The target is the chemotaxis protein CheW from Clostridium.

Target sequence: MNSYFEEQIEENDTISEKYITFYIDKEYYAIEIKYVLEIIGIQPITEIPKTPEFIKGIINLRGKIIPVMDVRTKFNKEFVQYHERTCIIVVEVDRVPTGLIVDGVSEVLKIEDHMISAVPSQEHEHTYIKGIGRIGEDIRIILDCKELIDGIEIY

Starting binder sequence: SKEERYEEARKRLREVFGDPELEVGDPLFDILEFENDNYTIVLEFKYDGRSYLAFTKNGELVSIKEL

Backbone model:
Amino acid sequence: MNSYFEEQIEENDTISEKYITFYIDKEYYAIEIKYVLEIIGIQPITEIPKTPEFIKGIINLRGKIIPVMDVRTKFNKEFVQYHERTCIIVVEVDRVPTGLIVDGVSEVLKIEDHMISAVPSQEHEHTYIKGIGRIGEDIRIILDCKELIDGIEIY
Amino acid sequence: SKEERYEEARKRLREVFGDPELEVGDPLFDILEFENDNYTIVLEFKYDGRSYLAFTKNGELVSIKEL
């Protein structure tokens, strides 16, 4: 394989640096867009008994039963009643679709690796934070989507 | 193992119904609590022509909901 061919392959992998951004309160977060199947409005949730509080239950999305996680509660923040802007970001990792309940979605951004600073592990307890993205003066907390939904597995 | 836990949950569901041939589908998903080793398995099953969800925790049936 020649170097021209290898350069073509690298240029065709542009989606890996694109992120969907969302917010909880006044804090902005980002996940890689490659994991996002769709974004829908809040809908009725059937509770799963005896689970951690951040596992709010299941939804029926066109006949498919999907677990949903409340991201605010996952982050140990005070629960807030859902409203018309409340969204469910449906992600899929390793064929496991999971709904992420967030206060709202913002925009799609390209966040290059050089814009992301690692967060030392001793400064936080959560494995799902990949780093801090800086776009000018704006801050986005970059999440590791796989680590965020860790513990939800499919047969 | 994950597969052993799934089969245990299916077996428990069949025991609760007293029906070893109860039509139980593959698990839809599980939820693992790494801090305490608790696990939840959500199963779909059919009974008398209707579909249900079974919610199990640590191999025990917790509740059932009709779809």

Every structure here, and every gain, loss or tie, is computed rather than measured.

## Variant 1: positions 28 and 33

With p.Leu28Val and p.Glu33Leu in its first strand, the binder ranks lower than the starting design, our initial reference. Neither sequence can be placed reliably on the target, so contacts cannot explain the difference.

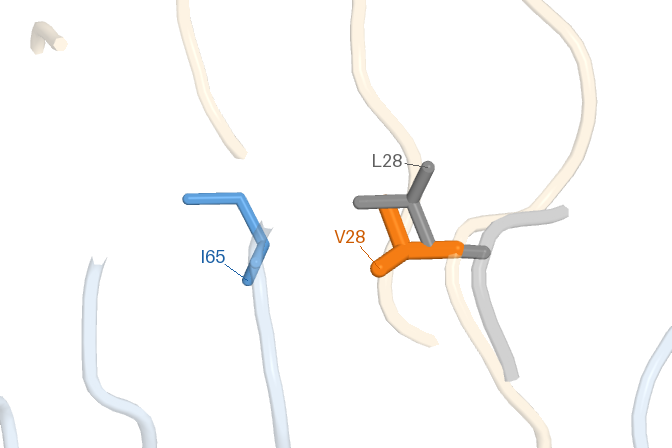
The p.Leu28Val swap near target Ile65, with the old side chain gray, the new one orange and target residues blue. In every panel, a dashed line is a polar contact in that particular model; the text counts only contacts that most of the models share.

## Variant 2: positions 28 and 31

The swaps p.Leu28Phe and p.Ile31Arg, in the same strand, underperform in silico. The binding mode remains uncertain, leaving no structural explanation, and the reference stands.

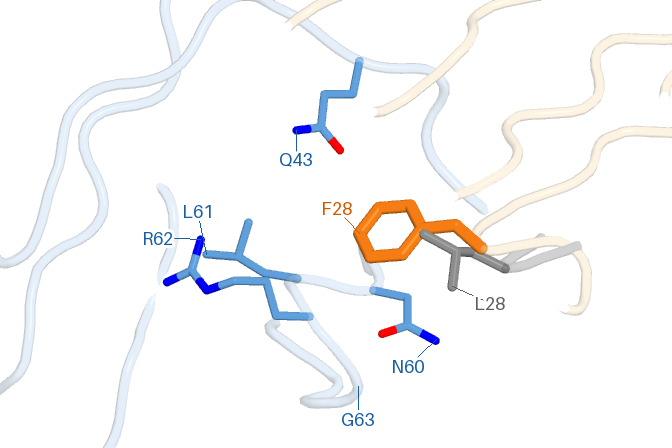
The p.Leu28Phe swap near target Asn60, Leu61 and Arg62, with the old binder laid onto the new pose.

## Variant 3: positions 28 and 30

Combining p.Leu28Ile with p.Asp30Ile raises predicted affinity. A definite arrangement now emerges: binder Ile28 rests against target Ile65, while binder Ile30 lies against target Glu153 and shares a backbone hydrogen bond with it. Isoleucine favors strand geometry, and removing the aspartate may relieve repulsion from the target's glutamate. This variant becomes the reference.

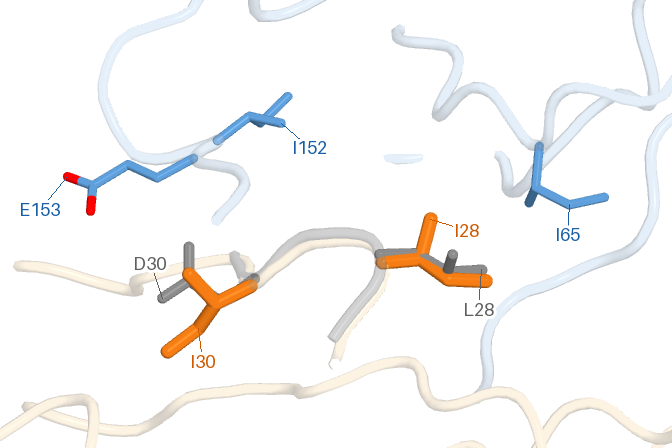
The p.Asp30Ile and p.Leu28Ile swaps with target Ile65, Ile152 and Glu153.

## Variant 4: positions 30 and 65

The pair p.Ile30Tyr and p.Lys65Gly is inferior by the score. In the reference, binder Ile30 pairs with target Glu153 and binder Lys65, in strand 4, meets target Thr46; the variant has no dependable placement. The bulky ring or the flexible glycine could unsettle the sheet, and neither is kept.

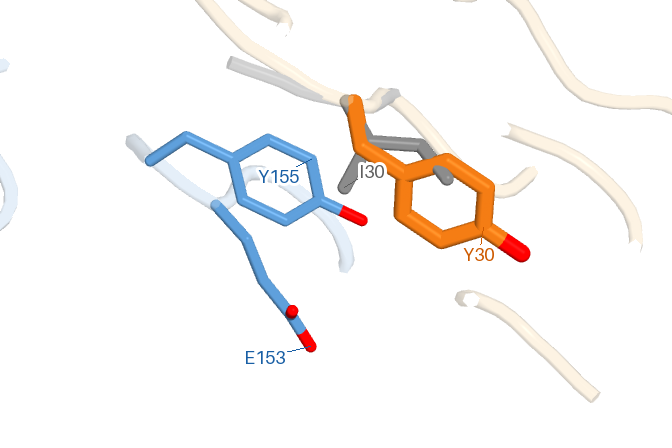
The p.Ile30Tyr swap with target Glu153 and Tyr155.

## Variant 5: positions 3, 29, 53 and 63

Together, p.Glu3Trp, p.Phe29Ile, p.Leu53Ile and p.Ser63Tyr rank far lower and are discarded. The docking again becomes uncertain. Binder Glu3, Leu53 and Ser63 only graze the target in the reference, whereas Phe29 covers a hydrophobic patch of target Ile48, Ile58, Pro67 and Ile154. A shorter, branched isoleucine may not reach that patch, though the other swaps could also contribute.

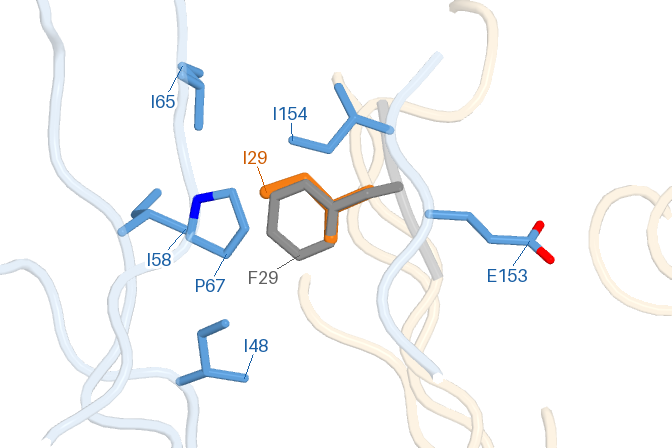
The p.Phe29Ile swap with target Ile48, Ile58, Pro67 and Ile154.

## Variant 6: positions 40 and 62

Introducing p.Thr40Asn and p.Val62Glu is expected to help. In binder strand 2, threonine simply leans on target Thr51, while asparagine hydrogen-bonds to the backbone of target Pro49 and Lys50. In strand 4, Glu62 retains valine's contact with those two residues and adds a salt bridge to the lysine. Both swaps plausibly satisfy polar groups on this target loop, and both enter the reference.

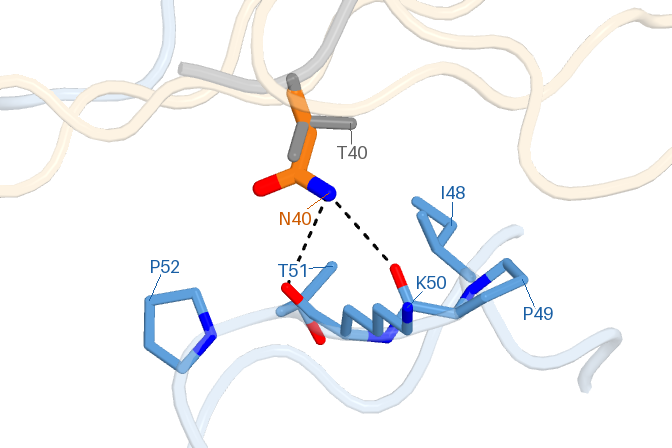
The p.Thr40Asn swap beside the target loop from Ile48 to Pro52.

## Variant 7: positions 33 and 57

The variant carrying p.Glu33Asp and p.Lys57Phe outperforms the reference in silico and replaces it. Binder residue 33 still touches target Pro52. In strand 3, Phe57 gives up lysine's hydrogen bond to the backbone of target Lys50 but stays against that residue, and binder Asn40 gains contact with target Ile48. An aromatic ring may be a better neighbor for Lys50 than a second positive charge.

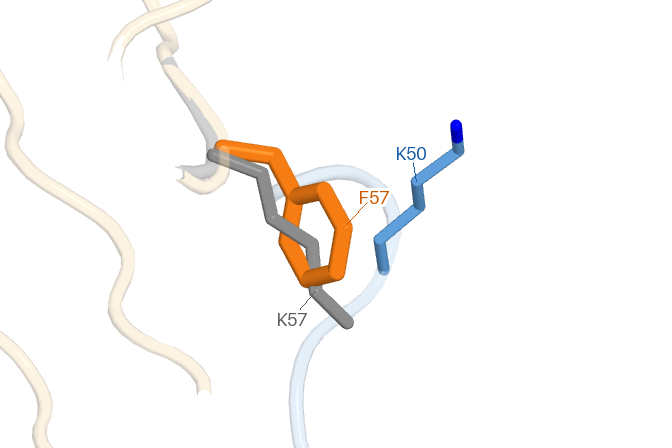
The p.Lys57Phe swap with target Lys50.

## Variant 8: positions 2 and 29

With p.Lys2Arg and p.Phe29Met, predicted affinity is essentially unchanged. In the binder's helix, Arg2 preserves the salt bridge to target Glu153 but loses a hydrogen bond to the backbone of target Ile154. Binder Met29 trades target Ile48 for Ile65, which binder Leu53 no longer touches. Gains and losses may cancel, and the reference stays.

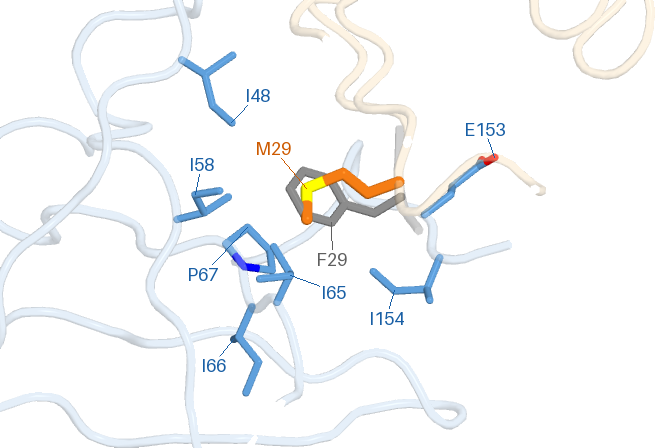
The p.Phe29Met swap with target Ile48, Ile58, Ile65 and Pro67.

## Variant 9: positions 30 and 40

The swaps p.Ile30Asn and p.Asn40Thr are far inferior by the score and are dropped. Binder Asn30 keeps the backbone pairing with target Glu153 and replaces packing with another hydrogen bond, while binder Lys2 loses its salt bridge there. Binder Thr40 holds only target Thr51, giving up Ile48 and the bond to Pro49's backbone. The new hydrogen bond apparently cannot repay these losses.

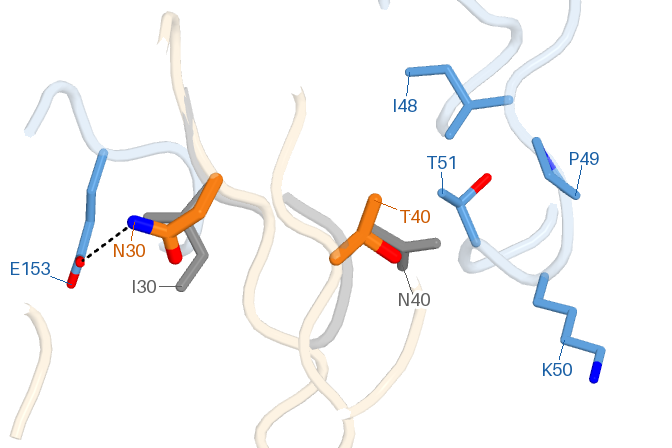
The p.Asn40Thr and p.Ile30Asn swaps with target Ile48, Pro49, Thr51 and Glu153.

## Variant 10: positions 6, 29, 32 and 34

Predicted affinity rises with p.Tyr6Phe, p.Phe29Met, p.Leu32Phe and p.Phe34Arg. Binder Phe6 and Phe32 retain their predecessors' contacts with target Tyr155 and Gly151, respectively. Binder Met29 leaves target Ile48 but reaches Ile65 and Ile154, alongside Ile58 and Pro67. In the binder's loop, Arg34 exchanges packing against target Asp150 and Gly151 for a salt bridge to Asp150.

Binder Ile28 also gains a backbone hydrogen bond with target Tyr155, although Lys2 loses its bond to target Ile154. Charge matching and longer strand pairing are plausible explanations, but no single swap can take the credit. The whole set joins the reference.

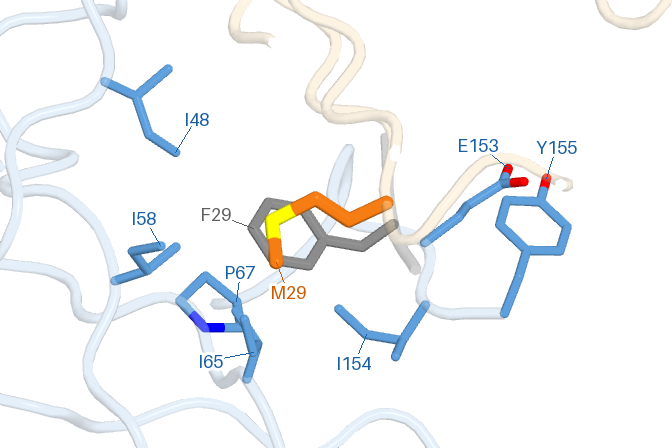
The p.Phe29Met swap with target Ile48, Ile58, Ile65, Pro67 and Ile154.

## Variant 11: positions 55 and 63

Applying p.Phe55Val and p.Ser63Val is expected to hurt greatly. Binder Phe55, in strand 3, spans target Thr46, Ile48, Pro49 and Ile58; valine reaches only Ile48. Binder Val63 moves closer against target Pro49, which seems poor compensation for the missing ring. The reference is retained.

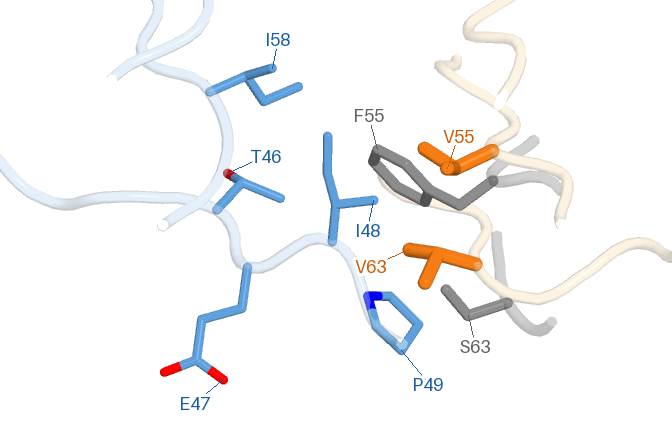
The p.Phe55Val and p.Ser63Val swaps with target Thr46, Ile48, Pro49 and Ile58.

## Variant 12: positions 6, 29, 32 and 40

The reversions p.Phe6Tyr, p.Met29Phe, p.Phe32Leu and p.Asn40Thr rank far lower and are set aside. Binder positions 6 and 32 keep their contacts, but Phe29 exchanges target Ile65 and Ile154 for Ile48, and Ile28 loses its backbone bond with target Tyr155. Binder Thr40 again lacks the hydrogen bond to target Pro49. The parallel with variant 9 suggests that asparagine matters here, without isolating its effect.

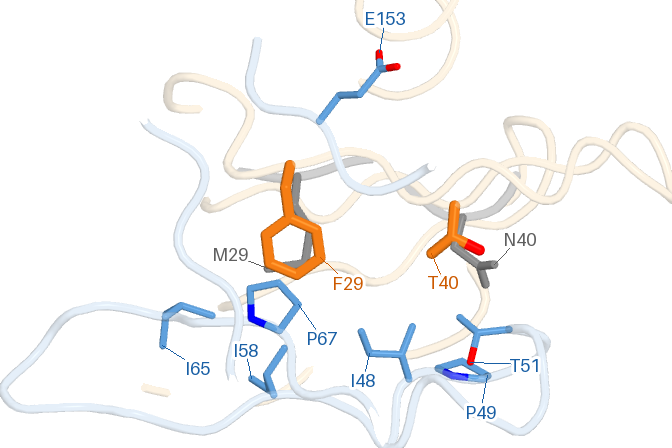
The p.Met29Phe and p.Asn40Thr swaps with target Ile48, Pro49, Ile58 and Ile65.

## Variant 13: positions 32 and 33

With p.Phe32Tyr and p.Asp33Met, predicted affinity falls, so the reference holds. Both binder side chains keep their partners and extend their reach, Tyr32 to target Glu153 and Met33 to target Thr51. Meanwhile binder Ile31 shifts from target Ile55 to Ile152, and binder Asn40 leaves Thr51. The larger residues may displace their neighbors, but the contacts give no clear explanation.

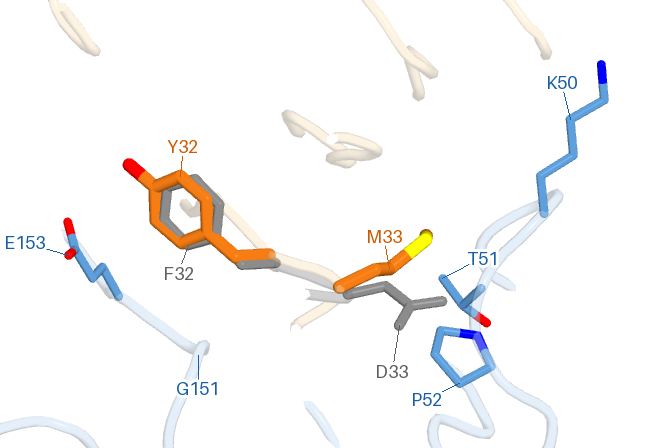
The p.Phe32Tyr and p.Asp33Met swaps with target Thr51, Pro52, Gly151 and Glu153.

## Variant 14: positions 55 and 57

The combination of p.Phe55Asn and p.Phe57Leu underperforms by a wide margin in silico and is rejected. Binder Asn55 hydrogen-bonds to the backbone of target Pro49, but of the ring's packing it preserves only target Ile48. Binder Leu57 scarcely reaches target Lys50, and binder Asn40 loses its hold on Ile48 and Pro49. A small polar group seems a poor substitute for broad nonpolar cover.

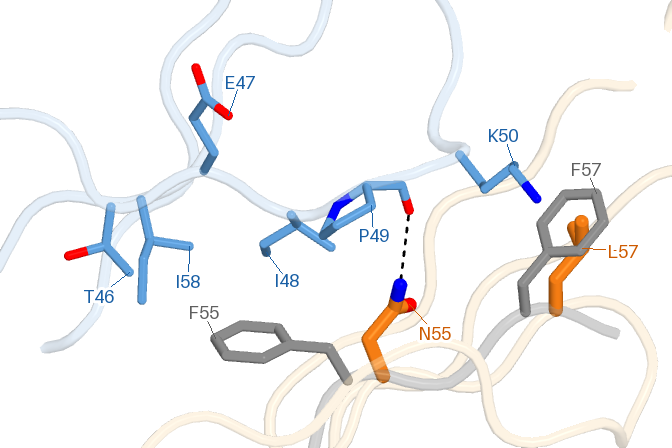
The p.Phe55Asn and p.Phe57Leu swaps with target Ile48, Pro49, Lys50 and Ile58.

## Variant 15: positions 53 and 55

Substituting p.Leu53Ile and p.Phe55Met gives a design that ranks lower. Binder Ile53 leaves target Ile65 and only brushes Ile58. Binder Met55 keeps target Ile48 and Pro49 but misses Thr46 and Ile58. Shape appears to count as well as hydrophobicity, and the reference is unchanged.

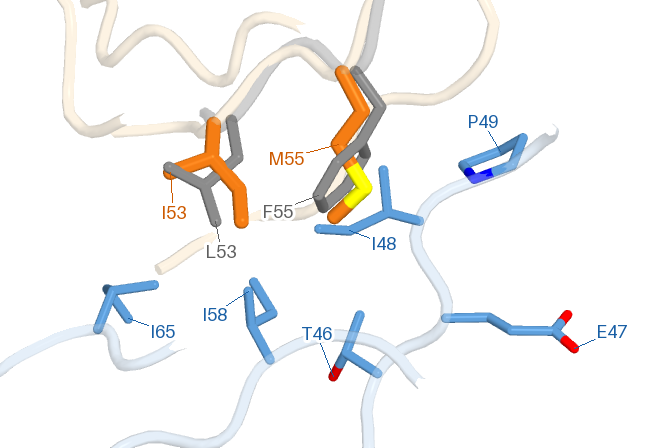
The p.Phe55Met and p.Leu53Ile swaps with target Thr46, Ile48, Pro49, Ile58 and Ile65.

## Variant 16: positions 28, 29, 34 and 55

The set p.Ile28Phe, p.Met29Phe, p.Arg34Asn and p.Phe55Tyr lowers predicted affinity sharply. Binder Phe28 still meets target Ile65 but lacks the backbone bond with Tyr155, and binder Phe29 trades target Ile65 and Ile154 for Ile48. Neutral Asn34 forfeits the salt bridge to target Asp150, while binder Tyr55 loses target Thr46. The cost may be spread across these sites, and none of the swaps is kept.

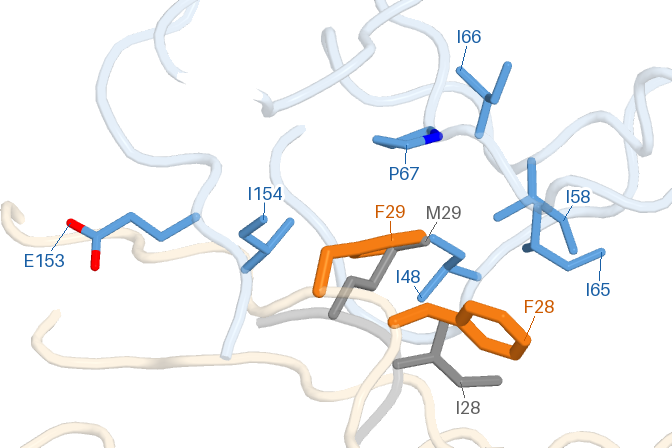
The p.Met29Phe and p.Ile28Phe swaps with target Ile58, Ile65, Pro67 and Ile154.

## Variant 17: positions 27 and 30

Adding p.Pro27Lys and p.Ile30Lys makes the design far inferior by the score. Binder Lys27, in the loop before strand 1, touches target Tyr155 more fully than proline does. Binder Lys30 keeps the backbone bond with target Glu153 but loses the packing and forms no salt bridge, so a nearby opposite charge does not guarantee pairing. Losing proline's rigidity may also matter, and the reference stands.

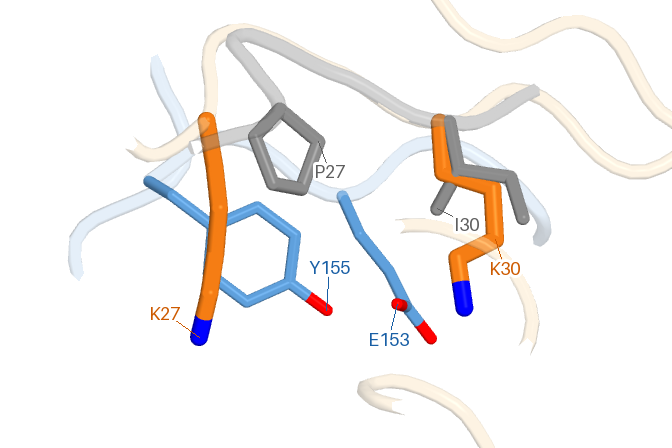
The p.Ile30Lys and p.Pro27Lys swaps with target Glu153 and Tyr155.

## Variant 18: positions 2, 6, 53 and 57

Together, p.Lys2Asn, p.Phe6Met, p.Leu53Phe and p.Phe57Val are expected to hurt substantially and are not adopted. Binder Asn2 hydrogen-bonds to target Glu153 and Tyr155 but cannot supply lysine's salt bridge. Binder Met6 and Val57 still touch target Tyr155 and Lys50, respectively, and binder Phe53 adds target Ile58. The missing charge pair is a plausible cost, as is binder Ile30's lost packing against Glu153.

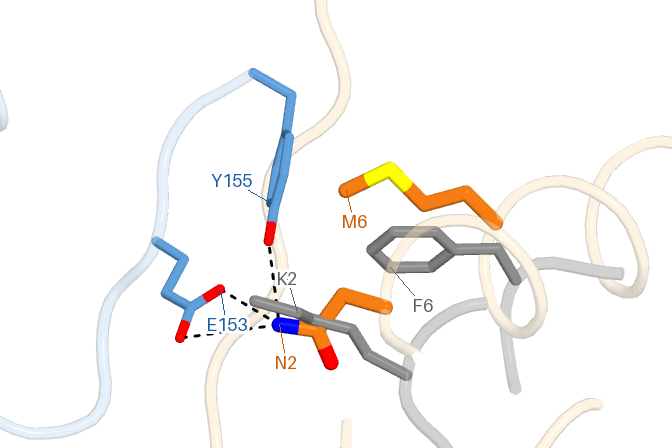
The p.Lys2Asn and p.Phe6Met swaps with target Glu153 and Tyr155.

## Variant 19: positions 29 and 62

The swaps p.Met29Phe and p.Glu62Arg underperform in silico, leaving the reference in place. Binder Phe29 trades target Ile65 for Ile48, and binder Ile28 again loses its backbone bond with target Tyr155. Binder Arg62 stays against target Pro49 and Lys50 but replaces a salt bridge with likely repulsion. A new bridge from binder Arg34 to target Glu153 apparently does not compensate.

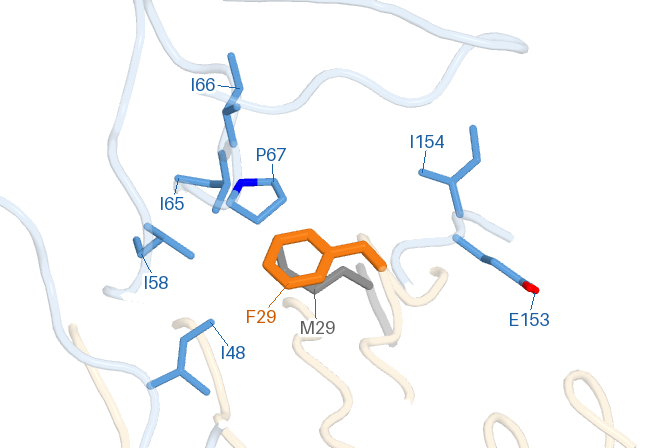
The p.Met29Phe swap with target Ile48, Ile58, Ile65, Pro67 and Ile154.

## What the predictions favor

The best design is variant 10, which also carries the swaps of variants 3, 6 and 7. It ranks far higher than the start, and its interface is modelled with confidence.

Final binder sequence: SKEERFEEARKRLREVFGDPELEVGDPIMIIFDRENDNYNIVLEFKYDGRSYLAFTFNGELESIKEL

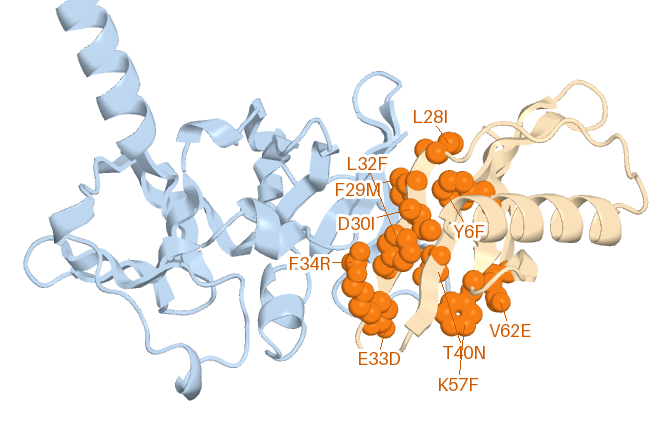
The final complex, with the target pale blue, the binder pale orange and side chains that differ from the start as orange spheres.

Because the swaps come in groups, each preference is an inference. The predictions favor a first binder strand whose Ile28, Ile30 and Phe32 pair through the backbone with target Tyr155, Glu153 and Gly151. Nonpolar side chains carry the center: a flexible methionine at binder position 29 over target Ile58, Ile65, Pro67 and Ile154, leucine at 53 against Ile65, and phenylalanine at 55 across Thr46, Ile48, Pro49 and Ile58. Phenylalanine also serves at 29, though restoring it always accompanies a lower rank.

Around this center, the predictions favor asparagine at binder position 40 for the backbone of target Pro49, and aromatic rings at 6 and 57 beside target Tyr155 and Lys50. Complementary charges complete the rim, with binder Lys2, Arg34 and Glu62 facing target Glu153, Asp150 and Lys50. They argue against shrinking or adding polarity to binder position 55, putting polar or bulky residues at 30, returning to threonine at 40, neutralizing 2 or 34, and setting a positive charge against target Lys50.